Q: The target is a MoaD/ThiS family protein from Desulfarculaceae: MRVELSQAFEKAAGVPCLDISLPGPVSLRELLELLARERAFFAKYLSYQDDALLGAHLSVFCAGRLLKLDDAVDDGDTVKLFLPVTGG

The starting binder is a nanobody: QVQLQESGGGLVQPGGSLRLSCAASGSISSLYFVGWYRQPPGKQREWVATILGRFPNKYADSVKGRFAISRDNAKNTVYLQMNDLKPEDTAVYYCNAGTFRSRSWGQGTQVTVSS

Co-folded model of the target and the binder:
Amino acid sequence: MRVELSQAFEKAAGVPCLDISLPGPVSLRELLELLARERAFFAKYLSYQDDALLGAHLSVFCAGRLLKLDDAVDDGDTVKLFLPVTGG
Amino acid sequence: QVQLQESGGGLVQPGGSLRLSCAASGSISSLYFVGWYRQPPGKQREWVATILGRFPNKYADSVKGRFAISRDNAKNTVYLQMNDLKPEDTAVYYCNAGTFRSRSWGQGTQVTVSS
Repeated sequence: MRVELSQAFEKAAGVPCLDISLPGPVSLRELLELLARERAFFAKYLSYQDDALLGAHLSVFCAGRLLKLDDAVDDGDTVKLFLPVTGG
Repeated sequence: QVQLQESGGGLVQPGGSLRLSCAASGSISSLYFVGWYRQPPGKQREWVATILGRFPNKYADSVKGRFAISRDNAKNTVYLQMNDLKPEDTAVYYCNAGTFRSRSWGQGTQVTVSS
């Protein structure tokens, strides 16, 4: 799968995107743990254990839909990560 | 890169059980995930079960409660215990394992469930 970062997020993370291998469907919660293993920058998002807490710090989109922690993604998906600067 | 070889497939009657094994050529303790896929006759390969880090094991809905995935790091082996087998479980079963950036596939083992 591909993880695309917004321009502001890209600056903070140091890369424009990440390509990762998924072993099957994973939740957004699990995806964040995988990202944190690749880049320590993502580790701060692991402490947000409900959707309201996560949504205050990170927006994750797949196919135009905002993902919740228990929503699934698969190896063929592209997800986009944004800082929640709009509306919030 | 880990090399994987499945075994334990065979012919079994409906309601029967099989345990598949997947022997690894290297240490599996450093691998982040291990899993099983299957390819039914004339269909695309489909996901069956996964061990991912420290999360609870995950299963496809069609096998929940009947299949159990496990691993033995000392033996470098992944297992799939298959109980209450049904004709629709007939497929070539593949193990896979890997890291964040890469994964390896086995050659497959045939499981046939017939009355």

Where do they meet?

A: The site spans the target's strand and loop from Asp19 to Ser27, a helix from Arg29 to Glu38, and Asp75. All three binder CDRs touch it, as do framework residues Tyr37 and Trp47. Numbering is sequential along each chain, with no antibody scheme. Every structure and outcome here is computed rather than measured.

Q: Binder Thr50, in CDR2, rests on target Pro23 and hydrogen-bonds to its backbone. Does Thr50 to Phe help, hurt, or do neither?

A: It helps predicted binding and becomes the baseline, the design that further substitutions build on. The hydrogen bond goes, but the ring covers target Pro23, Gly24, Pro25 and Val26, and binder Lys58 bonds to the backbone of target Pro25. A broad, flat ring probably suits this proline-rich surface.

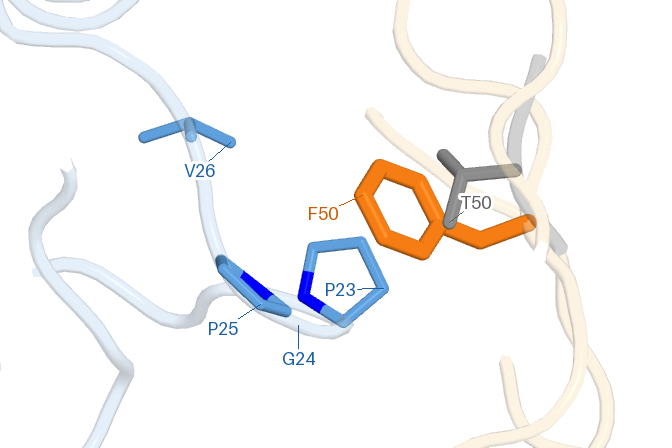
Thr50 to Phe beside target Pro23 through Val26, with the old side chain gray, the new one orange and target residues blue. Only one of the repeated predictions is pictured each time, with dashes for its possible hydrogen bonds; the description keeps to bonds found in a majority of the models.

Q: Phe50 covers that loop, while in CDR3 Thr99 grazes target Ser21 and Arg101 sits near the like-charged target Arg39. Would I regret ordering Phe50 to Thr, Thr99 to Gly and Arg101 to Gly?

A: Probably; predicted binding gets worse. Thr50 reaches only target Pro23, neither glycine makes steady contact, and binder Phe100 loses its backbone bond to target Ser21. Reduced loop coverage or a floppier CDR3 could be responsible.

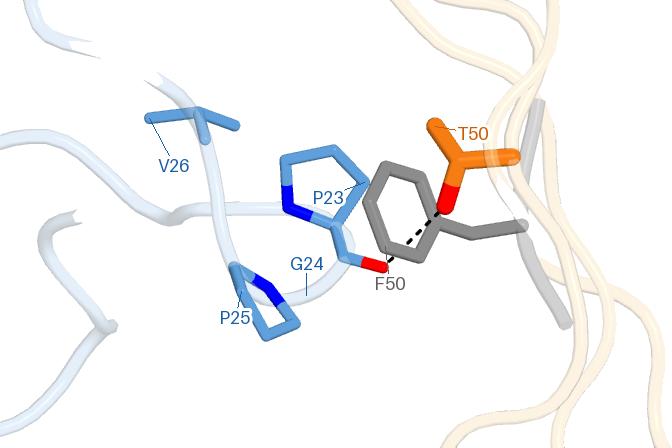
Phe50 to Thr beside target Pro23 through Val26.

Q: In CDR1, Phe33 lies against target Ser21 and Pro23. What's the verdict on Phe33 to Trp, together with Phe50 to Thr and Arg101 to Ser?

A: Indifferent: no real predicted change, so the baseline stays. Trp33 adds contact with target Leu22 and bonds to the backbone of target Ser21. Thr50 covers less of the loop, and Ser101 only skims the target. Gains and losses may cancel.

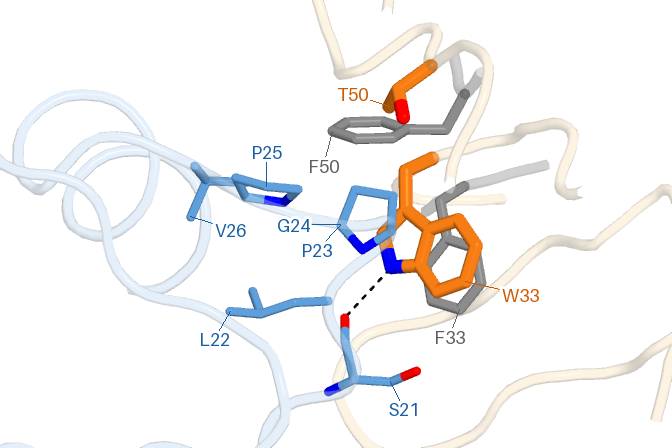
Phe33 to Trp and Phe50 to Thr beside target Ser21 through Val26.

Q: Ser30, in CDR1, has no lasting contact with the target. How does Ser30 to Glu compare with the baseline?

A: It matches closely in predicted affinity and is not kept. The glutamate finds no partner either, which probably explains why its charge matters little.

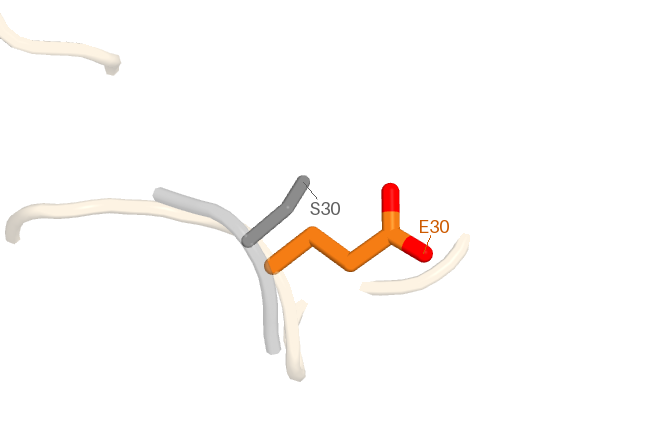
Ser30 to Glu, with no target residue near enough to draw.

Q: Phe50 spans target Pro23 through Val26. After Phe50 to Val, does binding go down?

A: Yes, predicted binding falls steeply, and the complex is too uncertain to read contacts from. Valine is about the size of threonine, but it may fail here because it offers neither that residue's hydroxyl nor phenylalanine's reach.

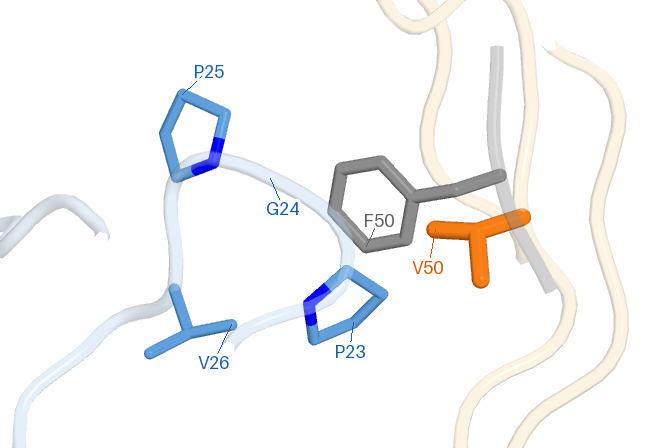
Phe50 to Val beside target Pro23 through Val26.

Q: Arg101 sits near the positive charge of target Arg39. How would you rate Arg101 to Thr alone?

A: Neutral in the prediction, so arginine stays. Threonine only brushes target Asp19 and Ser21. Removing the like charge brings no clear gain, suggesting that the repulsion costs little.

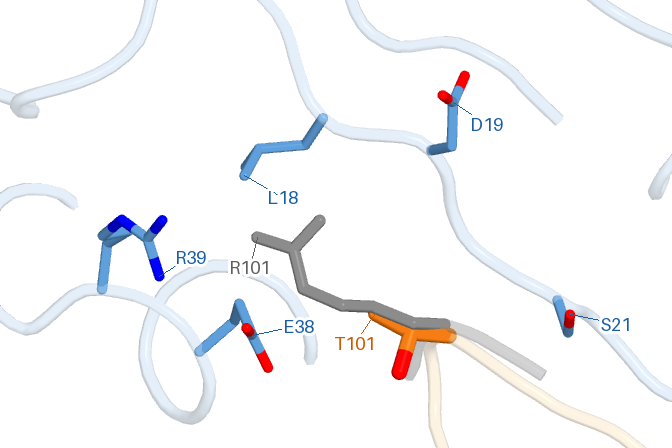
Arg101 to Thr near target Asp19, Ser21 and Arg39.

Q: Phe33 rests on target Ser21 and Pro23. Is Phe33 to Trp, by itself, something I'd regret?

A: No, it improves predicted binding and joins Phe50 in the baseline. Tryptophan covers target Ser21, Leu22 and Pro23 and hydrogen-bonds to that serine's backbone. The backbones of binder Ser30 and Leu31 also gain bonds to target Arg37. The indole probably suits this spot because it combines a larger surface with an NH donor, which phenylalanine lacks.

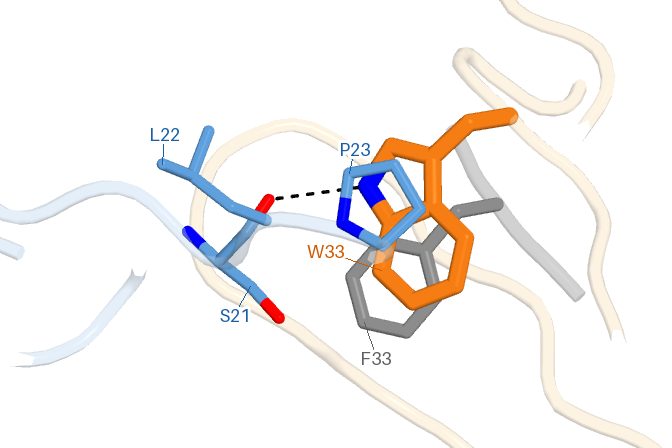
Phe33 to Trp beside target Ser21, Leu22 and Pro23.

Q: Lys58, in CDR2, forms a salt bridge with target Glu30. What's the binding verdict on Lys58 to Ser?

A: No real change is predicted, and lysine stays. Serine hardly reaches the glutamate, so the bridge seems dispensable, as is common when water competes for both charges.

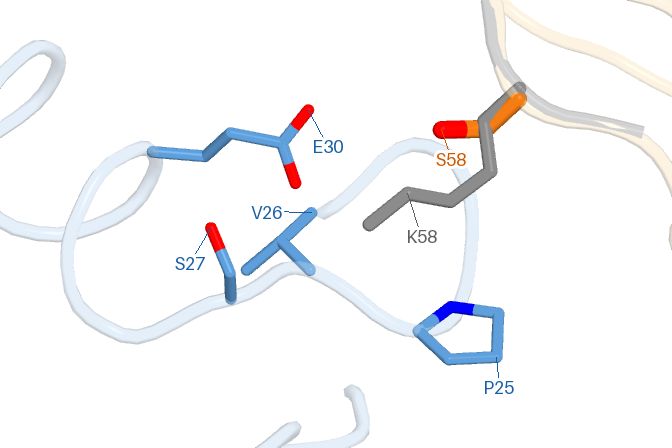
Lys58 to Ser near target Pro25, Ser27 and Glu30.

Q: In CDR1, Tyr32 lies on target Leu34 and Arg37 and bonds to target Glu38. In CDR2, Phe50 covers the loop and Phe55 meets target Arg29, Glu30 and Glu33. How does a step with Tyr32 to Asp, Phe50 to Val and Phe55 to Asn compare?

A: Its predicted binding falls far short of the baseline, with no reliable placement on the target. Removing three rings probably strips away too much packing. Valine at 50 is already damaging alone, so the other two cannot be judged separately.

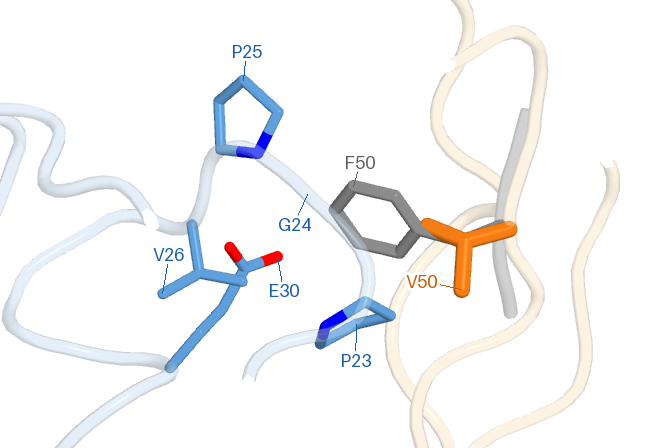
Phe50 to Val beside target Pro23 through Val26 and Glu30.

Q: Trp33 covers target Ser21 through Pro23 and bonds to the backbone there. Does Trp33 to Leu lower binding?

A: Yes, the predicted drop is large. Leucine touches target Pro23 and Leu34, but its side chain cannot hydrogen-bond. Binder Ser30 and Leu31 lose their bonds to target Arg37, and binder Tyr32 its bond to target Glu38. Tryptophan may therefore help position the surrounding CDR1.

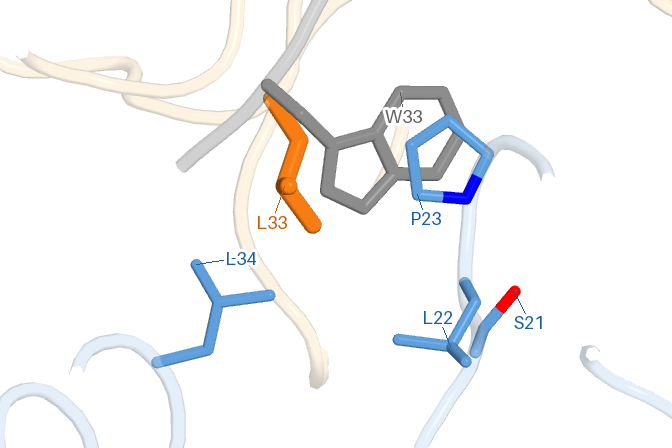
Trp33 to Leu beside target Ser21 through Pro23 and Leu34.

Q: Arg103, in CDR3, bonds to target Ser21 and the backbone of target Leu22, and pairs with target Asp75. Does Arg103 to Lys help or hurt?

A: Neither, by the prediction, so arginine remains. Lysine keeps the backbone bond and salt bridge, while nearby CDR3 backbone groups gain bonds to target Ser21. Either long, positive side chain appears to serve.

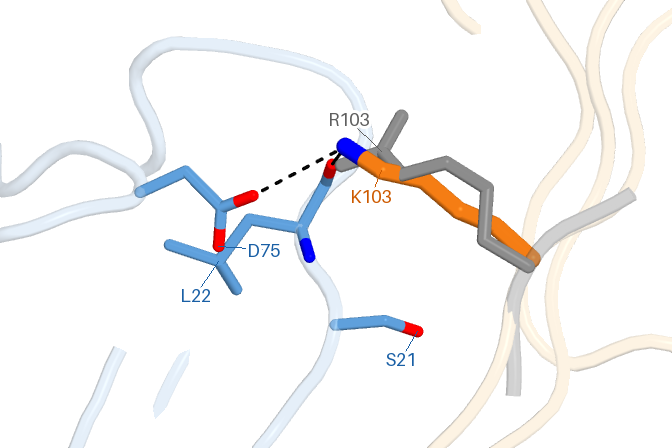
Arg103 to Lys beside target Ser21, Leu22 and Asp75.

Q: Tyr32 meets the target helix at Leu34, Arg37 and Glu38. Would I regret Tyr32 to Met?

A: Probably; binding is expected to weaken. Methionine still lies against target Leu34 and Arg37, but the bond to target Glu38 goes, as do the backbone bonds from binder Ser30 and Leu31. Hydrophobic contact alone seems an incomplete replacement for a rigid ring carrying a hydroxyl.

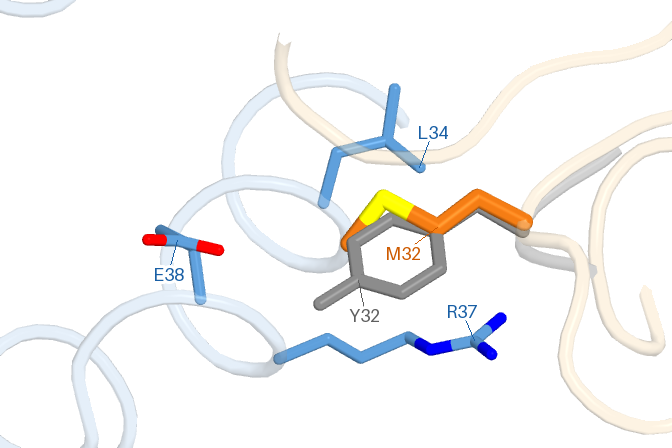
Tyr32 to Met beside target Leu34, Arg37 and Glu38.

Q: In CDR3, Phe100 nestles among target Leu18, Ile20, Leu34, Leu35 and Glu38, while binder Trp33 and Arg103 hold the loop. What's the verdict on Trp33 to Ser, Phe100 to Tyr and Arg103 to Lys?

A: Strongly unfavorable: much weaker predicted binding. Ser33 touches only target Pro23, and CDR1 loses bonds to the helix. Tyr100 keeps the backbone bond to target Ser21 but packs against target Glu38 alone. Lys103 retains the salt bridge and is tolerated by itself, so the other two are likelier causes.

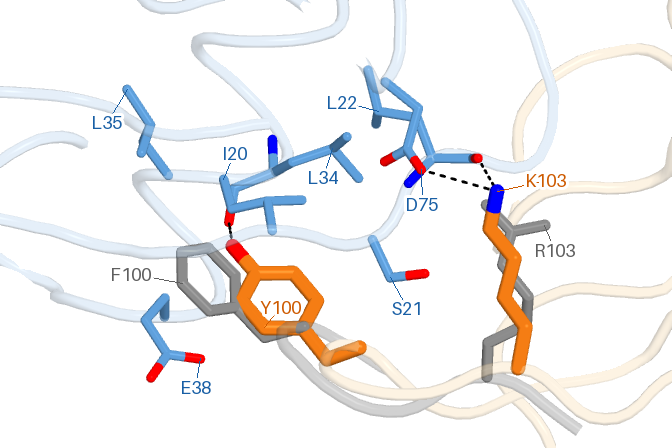
Phe100 to Tyr and Arg103 to Lys near target Ile20, Ser21, Glu38 and Asp75.

Q: Thr99 grazes target Ser21, Phe100 sits between strand and helix, and Arg101 now pairs with target Asp19. How do Thr99 to Arg, Phe100 to Gly and Arg101 to Ser together compare with the baseline?

A: They outperform it in predicted affinity, and all three carry forward. Arg99 only grazes target Ser21, and Ser101 touches target Asp19. Gly100 keeps its backbone pairing with target Ser21, and both it and binder Ser102 gain a backbone bond to that serine. Binder Arg103 loses its bond there, and binder Ser30 its bond to target Arg37, whose backbone now bonds to binder Tyr32.

Glycine may let CDR3 settle more closely, but the contacts don't fully explain a gain despite so much lost packing, and no single substitution can take credit.

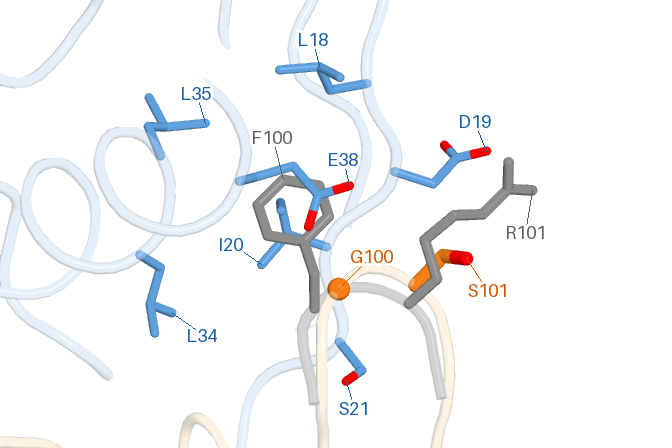
Phe100 to Gly and Arg101 to Ser near target Leu18 through Ser21, Leu34 and Glu38.

Q: Binder Val34, in CDR1, makes no stable target contact. How would you rate Val34 to Leu?

A: Neutral for predicted binding, and not adopted. Leucine also stays out of the interface, where its extra bulk presumably matters little.

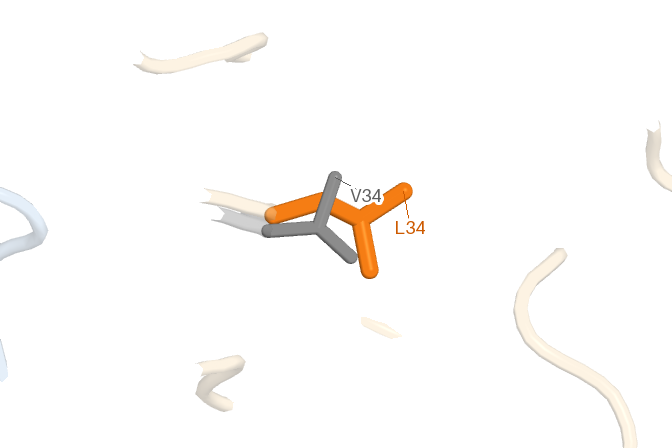
Val34 to Leu, with no target residue within drawing range.

Q: In CDR1, Ser29 brushes target Arg37 and Tyr32 grips the helix. In CDR2, Leu52 touches target Pro23, Glu30 and Leu34. Would I regret ordering Ser29 to Gln, Tyr32 to Glu and Leu52 to Gln?

A: Very likely; predicted binding is far worse, and no dependable arrangement emerges. Polar groups replace hydrophobic packing, and the new glutamate may repel target Glu38, though this step cannot separate those effects.

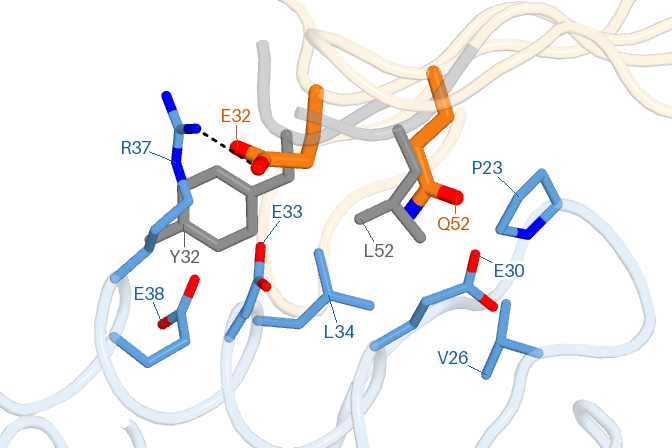
Leu52 to Gln and Tyr32 to Glu near target Pro23, Leu34, Arg37 and Glu38.

Q: Leu31, in CDR1, bonds through its backbone to target Arg37. Does binding drop after Leu31 to Phe?

A: No, it stays level in the prediction, and leucine is retained. Phenylalanine makes the same bond, which probably depends little on the side chain.

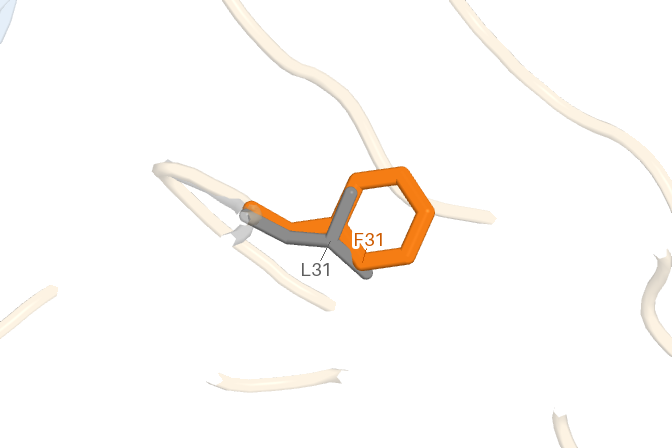
Leu31 to Phe, with no target residue close enough to show.

Q: Trp33 and Gly100 both bond to target Ser21, and Ser101 touches target Asp19. What's the verdict on Trp33 to Tyr, Gly100 to Tyr and Ser101 to Arg?

A: Unfavorable, with a large predicted loss. Tyr33 contacts only target Pro23, and CDR1 loses part of its hold on the helix. Tyr100 lies against target Ile20 and Glu38, while Arg101 makes only glancing contact. Losing the indole is a plausible cause, though CDR3 may contribute.

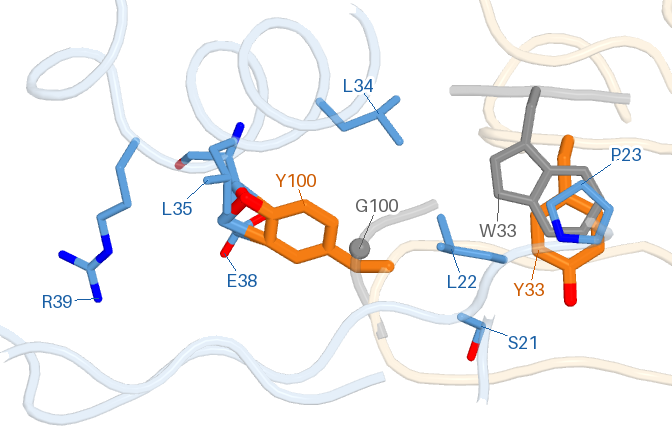
Gly100 to Tyr and Trp33 to Tyr near target Ser21 through Pro23 and Glu38.

Q: Gly98, in CDR3, just reaches target Ser21. How does Gly98 to Glu compare with the baseline?

A: It falls short in predicted affinity, despite a new salt bridge with target Arg37. Binder Leu31 and Tyr32 lose their bonds to that arginine, and Tyr32 trades target Glu38 for target Glu33. The new bridge seems to disrupt a more useful network.

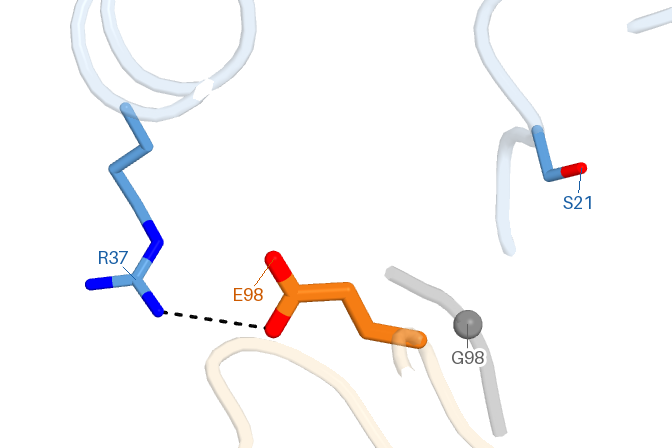
Gly98 to Glu beside target Ser21 and Arg37.

Q: Which design is best overall?

A: The one carrying Phe33 to Trp, Thr50 to Phe, Thr99 to Arg, Phe100 to Gly and Arg101 to Ser: QVQLQESGGGLVQPGGSLRLSCAASGSISSLYWVGWYRQPPGKQREWVAFILGRFPNKYADSVKGRFAISRDNAKNTVYLQMNDLKPEDTAVYYCNAGRGSSRSWGQGTQVTVSS

It is predicted to bind far better than the start, with a confidently modelled interface.

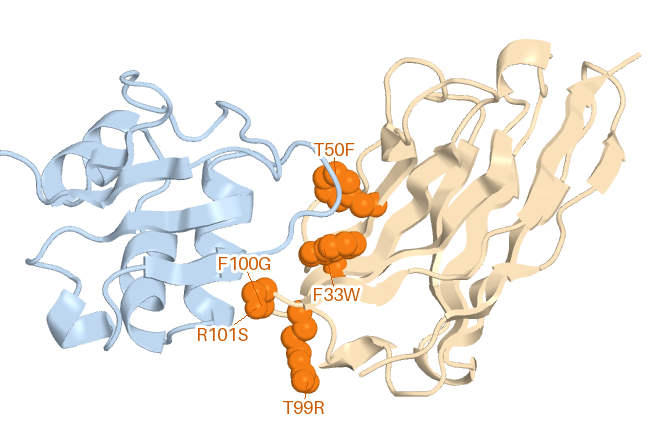
The whole final complex, with the target pale blue, the binder pale orange and side chains that differ from the start as orange spheres.

Q: What does this target want from a binder?

A: The predictions favor broad aromatic cover of the target loop from Ser21 to Val26. Binder Phe50 and Trp33 each help as single substitutions, with tryptophan also bonding to the target backbone. Against the helix, they favor binder Tyr32, which both packs and hydrogen-bonds. Binder Tyr37, Trp47, Leu52 and Phe55 add packing, though none is tested alone.

In CDR3, they favor Arg99, Gly100 and Ser101 as a set, with backbone bonds to target Ser21, and accept arginine or lysine at 103 opposite target Asp75. Binder positions 30, 31, 34 and 58 tolerate the substitutions tried.

They argue against valine at 50, replacing Trp33 or Tyr32, making several packing residues polar at once, and adding a glutamate at 98 that competes with CDR1 for target Arg37.